The target is 60S ribosomal protein L33-A: MGSTRLYSKGRVLGHKRAKRNTRPNTSLIQIEGVTTKEDAQFYLGKRVAYVYKAKREVQGSKVRVIWGRVTRPHGNSGVVKSKFRSNLPPRAFGESVRVMLYPSTV

The starting binder is a nanobody, numbered sequentially along its chain: EVQLVESGGGVVQPGGSLRLSCAASGFTLNDYDMSWVRQAPGKGPEWVSSILKNTNLALYADSVKGRFTISRDNSKNTLYLQMNSLRPEDTALYYCARDDFDKSKGYADVSSQGTLVTVSS

The site combines the target's N-terminal segment, Ser3 to Lys9, with a strand surface carrying Val51, Val63, Val65 and Trp67. Charged target residues, including Glu32, Arg47 and Arg98, offer salt bridges. All structures and outcomes here come from computation, and no affinity has been measured.

Round 1 makes p.Asp33Glu/Lys105Ser, and the variant is predicted to bind less strongly than the starting design. Binder Asp33 and Lys105 originally form salt bridges with target Arg98 and Glu32, respectively. Glutamate keeps the first charge, while serine gives up the second. That loss may matter, but the variant has no reliable modelled placement to inspect. The start remains the working design.

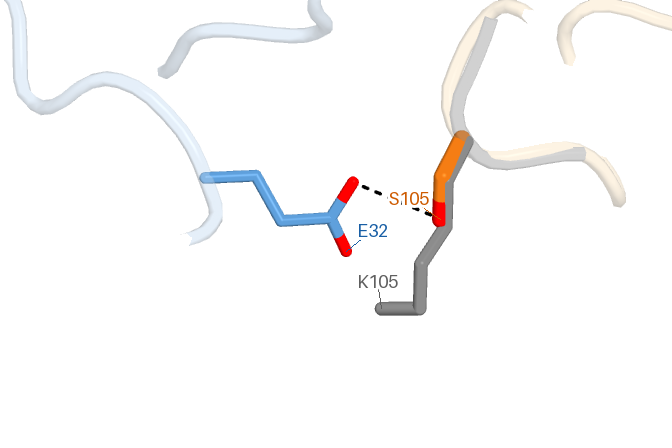
The p.Lys105Ser substitution beside target Glu32, with the old side chain gray, the new one orange and the target blue. Dashes in these pictures mark polar contacts in a single prediction; the description keeps to bonds found in a majority of the models.

In round 2, p.Leu59Met/Tyr107Met looks like a better binder in the model. Binder Met59 rests on target Val65 and Trp67, as leucine did. Met107 gives up tyrosine's hydrogen bond to target Arg5 but lies along Ser3, Thr4 and Arg5, so a flexible chain may suit this loop. Binder Pro45 and Glu46 also reach target Tyr102 and Pro103, although some backbone bonding is lost elsewhere. Both substitutions are kept.

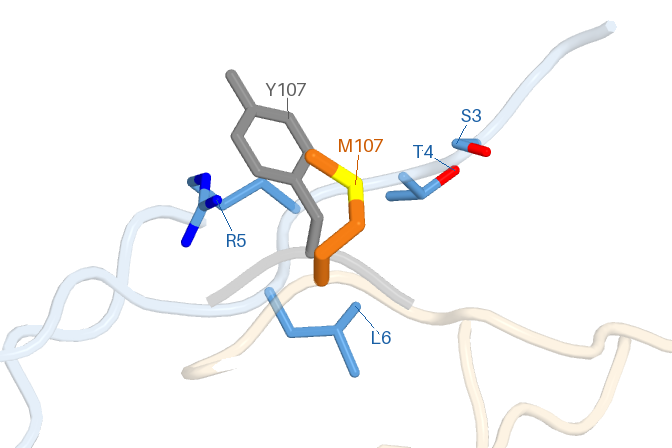
The p.Tyr107Met substitution along target Ser3 to Leu6.

With round 3's p.Leu57Phe/Asp99Thr, the binder is expected to bind far more strongly. Its Phe57 meets the same target residues as leucine, Val63, Arg64 and Val65, with a broader face. Binder position 99 exchanges packing and a hydrogen bond at target Tyr7 for contact with Leu6, which binder Val37 now touches too. Better nonpolar coverage could explain the gain, though neither substitution is tested alone. Both carry forward.

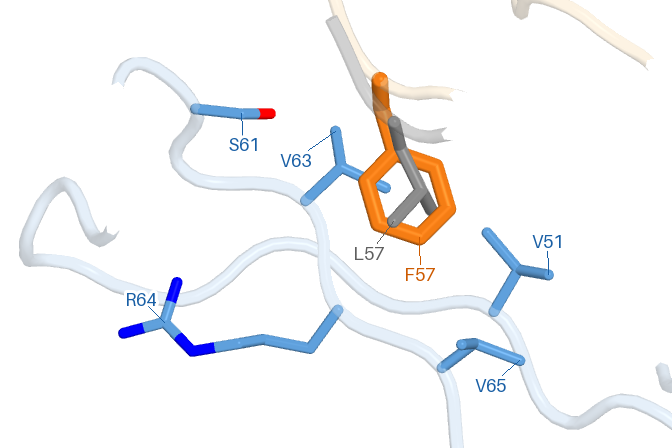
The p.Leu57Phe substitution near target Val63, Arg64 and Val65.

Judged against the working design, round 4's p.Gly106Val/Asp109His has a much looser predicted hold. Binder Val106 touches target Tyr7 but loses glycine's backbone hydrogen bond to target Leu6. Binder residue 109 only grazes the target either way. New contacts elsewhere do not compensate, suggesting that a branched side chain at 106 disturbs important backbone pairing. The pair is dropped.

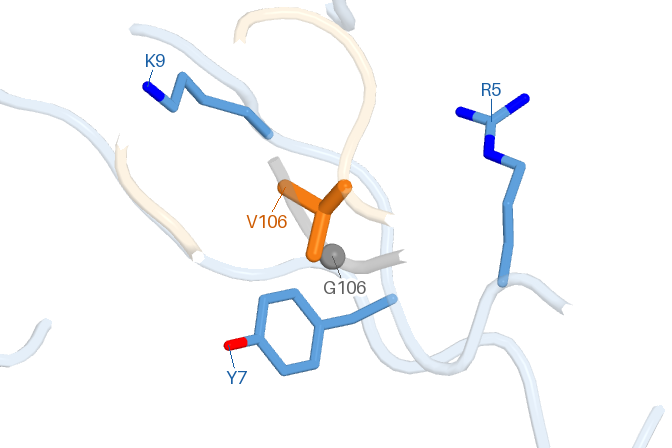
The p.Gly106Val substitution near target Arg5, Tyr7 and Lys9.

Round 5 brings p.Asp33Glu/Lys105Arg, and predicted binding improves. The binder's longer Glu33 keeps the salt bridge to target Arg98 and adds packing and a hydrogen bond with Tyr7. Binder Arg105 retains a backbone bond to target Arg5, pairs with Glu32 and leans on Lys9 despite their shared charge. Glu33 also appeared in round 1, so its partner at 105 or the intervening changes probably make the difference. Both join the working design.

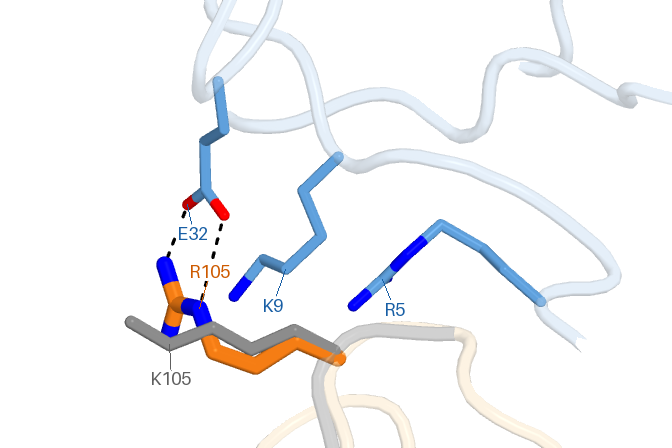
The p.Lys105Arg substitution among target Arg5, Lys9 and Glu32.

In round 6, the model suggests that p.Leu52Arg/Phe57Leu binds far less strongly. Binder Leu52 sits at the edge of target Val51, Val63 and Arg98, an awkward setting for a positive charge, and leucine at 57 removes the ring covering the valine patch. Either could hurt, but the variant's placement is too uncertain to tell. Neither is kept.

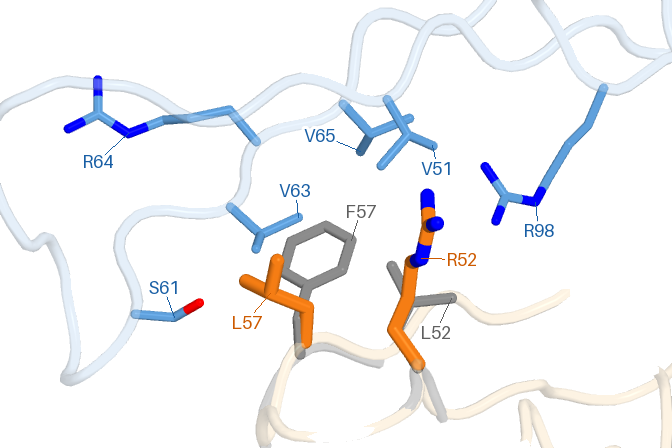
The p.Leu52Arg/Phe57Leu pair laid onto the earlier pose, near target Val51, Val63, Val65 and Arg98.

Round 7's p.Glu33Leu/Ala108Val looks like a much worse binder in the prediction. Leucine cannot reproduce binder Glu33's polar bonds to target Tyr7 and Arg98, while valine adds bulk where binder Ala108 meets target Thr4 and Leu6. No dependable complex emerges, so these are only candidate causes. The working design stands.

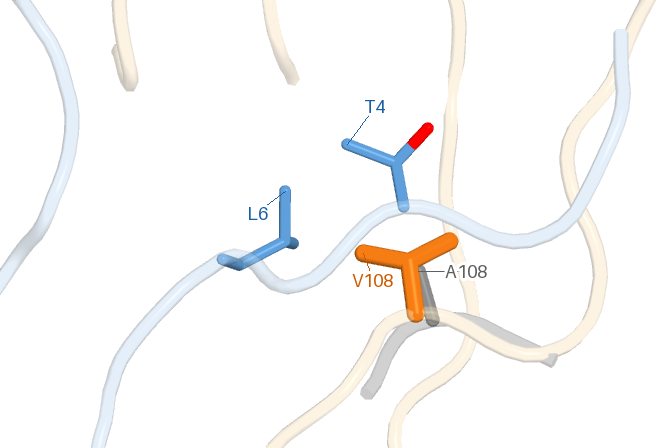
The p.Ala108Val substitution laid onto the earlier pose, beside target Thr4 and Leu6.

Given p.Ser35Gly/Phe57Met in round 8, the binder is expected to bind far more weakly. Its Met57 still touches target Val63 to Val65, while Gly35 loses a faint contact with target Leu6. Binder Met59 and Thr99 also lose target Val51 and Leu6, respectively. Packing seems to suffer on both patches, and the pair is discarded.

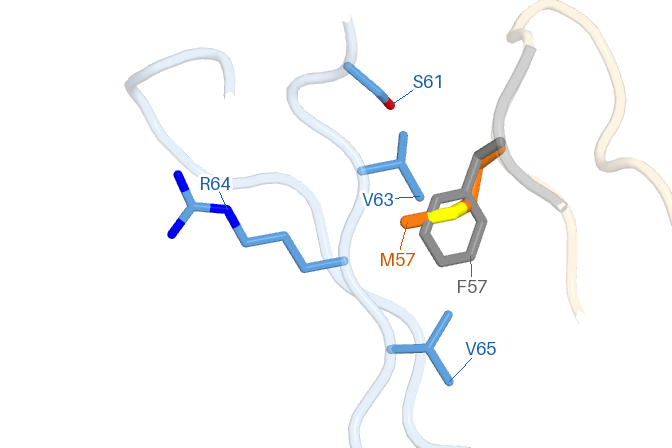
The p.Phe57Met substitution near target Ser61 and Val63 to Val65.

Against the working design, round 9's p.Phe57Leu/Gly106Trp has a far looser computed grip. Binder Gly106 pairs its backbone with target Leu6 and Tyr7, a close approach that tryptophan may obstruct. The ring at 57 is gone as well, and the model cannot place the variant with confidence. Neither substitution stays.

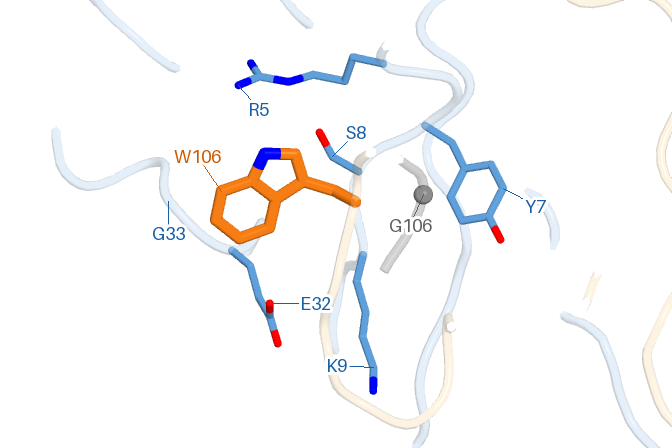
The p.Gly106Trp substitution near target Tyr7, Ser8, Lys9 and Glu32.

Round 10 tests p.Glu33Ala/Arg105Ser, and predicted binding worsens sharply. These short, neutral side chains cannot make the salt bridges to target Arg98 and Glu32. Losing both anchors is a plausible cause, although there is no trustworthy structure to confirm it. The charged residues remain.

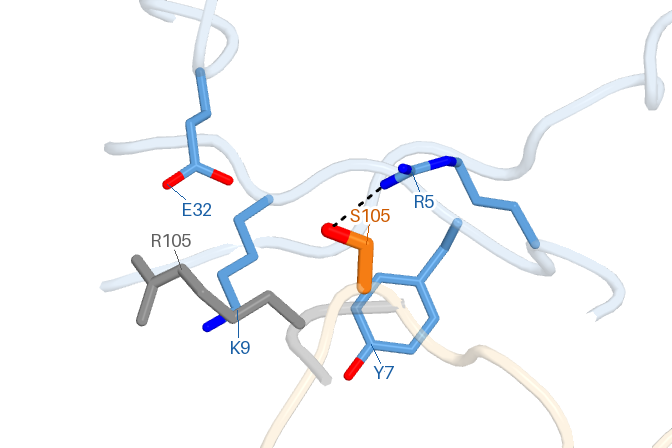
The p.Arg105Ser substitution among target Arg5, Tyr7, Lys9 and Glu32.

In round 11, p.Met59Leu/Met107Tyr seems, by prediction, to bind less strongly. This undoes round 2. Binder Leu59 matches methionine's contacts with target Val51, Val65 and Trp67, but Tyr107 misses target Thr4, and binder Gly106 loses its backbone bond to target Tyr7. The contacts point toward position 107 without isolating it. Both methionines stay.

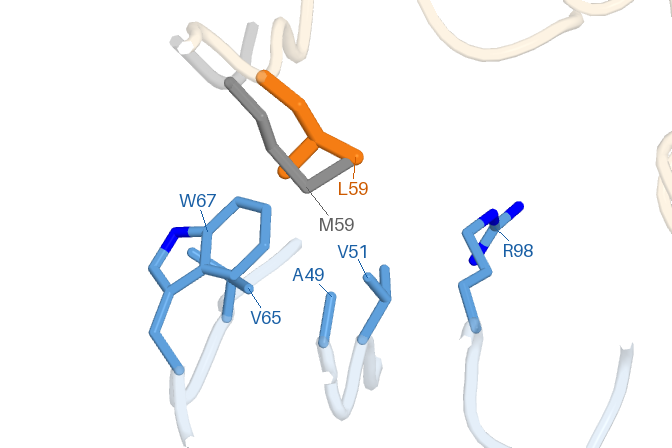
The p.Met59Leu substitution beside target Val51, Val65 and Trp67.

Round 12's p.Phe57Trp/Gly106Val is modelled as a far worse binder. Tryptophan brings a larger ring to target Val63 to Val65, and valine again replaces the glycine paired with target Leu6 and Tyr7. The binding geometry is unresolved. Since Val106 also featured in round 4, this says little about tryptophan itself. Both are set aside.

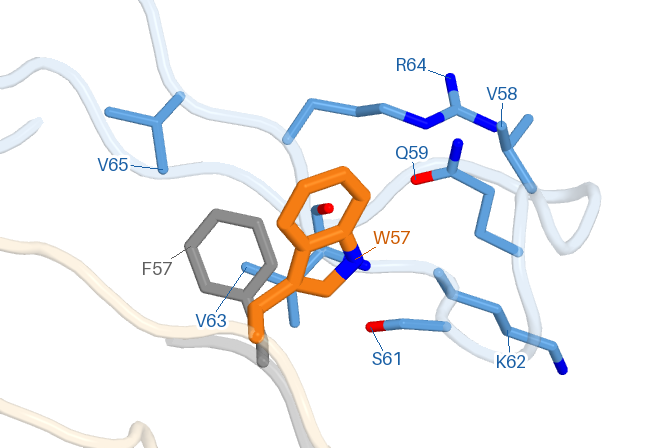
The p.Phe57Trp substitution near target Ser61 to Val65.

If the binder takes p.Phe101Val/Met107Gln, as in round 13, it is expected to bind less strongly. Its Phe101 spans target Tyr7, Lys9, Ser96 and Arg98, whereas valine makes no lasting contact. Gln107 keeps only target Arg5, and binder Glu33 loses target Tyr7. Reduced coverage probably explains the decline, and the working design is unchanged.

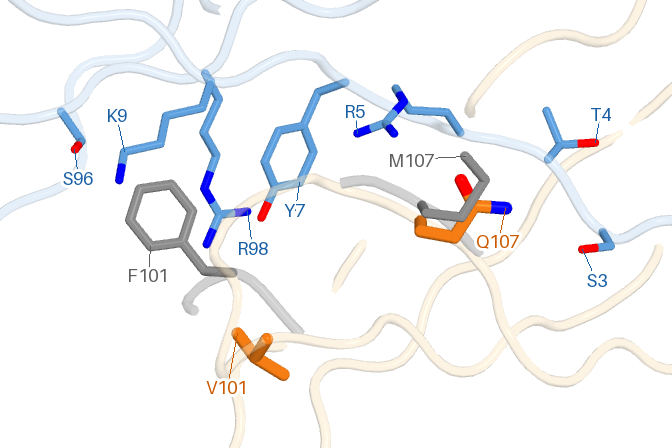
The p.Phe101Val/Met107Gln pair with target Ser3 to Arg5, Tyr7, Lys9, Ser96 and Arg98.

Compared with the working design, round 14's p.Arg105Ser/Met107Tyr has a looser predicted hold. Binder Ser105 still contacts target Arg5 and Lys9 but has no bridge to Glu32. Tyr107 lies against target Arg5 alone, and neighbouring binder Gly106 and Ala108 lose contacts too. Both charge pairing and loop fit may suffer. Neither is adopted.

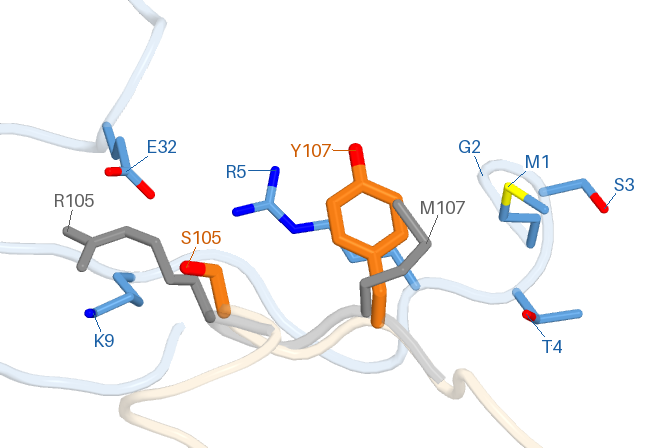
The p.Arg105Ser/Met107Tyr pair with target Met1 to Arg5, Lys9 and Glu32.

Round 15 introduces p.Phe101Leu/Ala108Val, and predicted binding stays about the same. Binder Leu101 loses target Ser96 but still covers Tyr7, Lys9 and Arg98, adding a backbone bond to Tyr7. Binder Val108 preserves backbone pairing with target Thr4 and packs against Thr4 and Leu6. Its tolerance here makes Leu33 the likelier problem in round 7. With no clear gain, the pair is left behind.

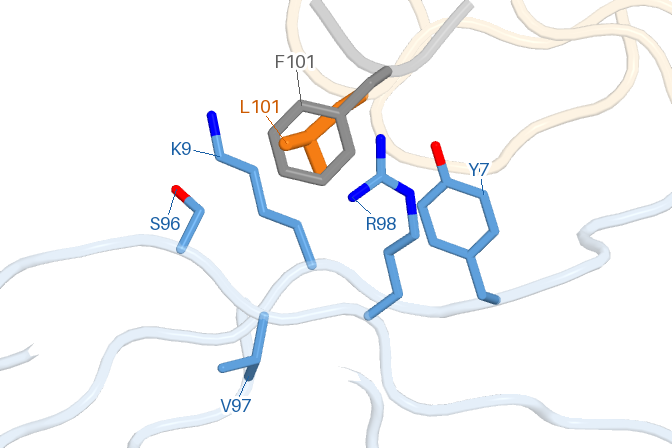
The p.Phe101Leu substitution near target Tyr7, Lys9 and Ser96 to Arg98.

In round 16, the prediction suggests that p.Leu52Phe/Ala108Ser binds less strongly. Binder Phe52 settles against target Val51, Val63 and Arg98, while Met59 loses target Val51. Binder Ser108 adds hydrogen bonds to target Ser3 and Thr4 but leaves Leu6, and binder Gly106 loses its bond to target Tyr7. These mixed changes do not clearly explain the result. Neither substitution is retained.

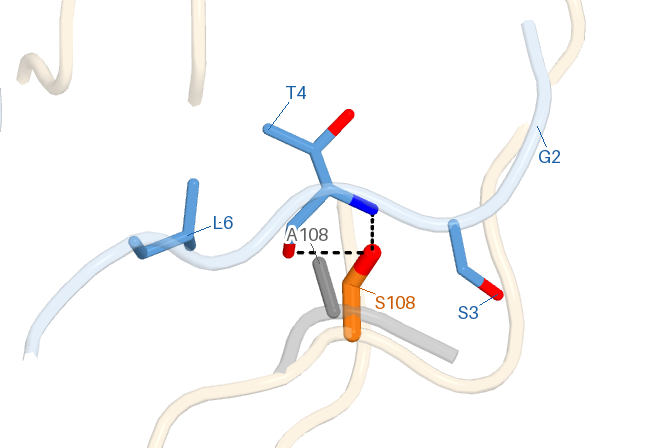
The p.Ala108Ser substitution beside target Gly2, Ser3, Thr4 and Leu6.

Round 17's p.Phe57Ser/Ser104Lys looks like a much poorer binder in the model. Binder Ser57 hydrogen-bonds to target Ser61 and touches Val63, but no longer covers Arg64 or Val65. Binder residue 104 merely brushes target Arg5 before and after, so the missing ring is the likelier cause. The pair is dropped.

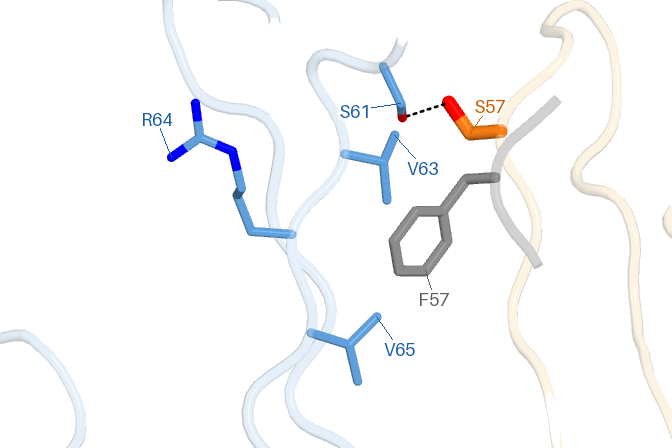
The p.Phe57Ser substitution near target Ser61 and Val63 to Val65.

The best design overall is the one from round 5, p.Asp33Glu/Leu57Phe/Leu59Met/Asp99Thr/Lys105Arg/Tyr107Met. Its interface is confidently modelled, and it is predicted to bind far better than the start.

Its sequence is: EVQLVESGGGVVQPGGSLRLSCAASGFTLNDYEMSWVRQAPGKGPEWVSSILKNTNFAMYADSVKGRFTISRDNSKNTLYLQMNSLRPEDTALYYCARTDFDKSRGMADVSSQGTLVTVSS

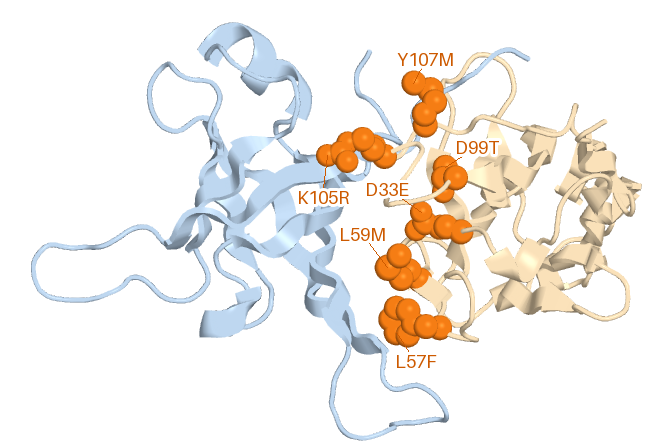
The final complex, with the target pale blue, the binder pale orange and the substituted side chains as orange spheres.

For this target, the predictions favor nonpolar cover over the strands: binder Phe57 on target Val63 to Val65, with Met59 on target Val51, Val65 and Trp67. They also favor a sizeable hydrophobic residue at binder 101, either phenylalanine or, alongside Val108, leucine. Long, complementary charges complete that surface, with binder Glu33 facing target Arg98 and binder Arg105 facing target Glu32.

Along the target's N-terminal segment, the preferred binder has Gly106 for backbone pairing, flexible Met107, a small nonpolar residue at 108, and Thr99 against target Leu6. Because substitutions come in pairs, these individual preferences remain inferences. The predictions discourage adding bulk at 106, shrinking 57, neutralizing 33 or 105, and placing arginine or phenylalanine at 52.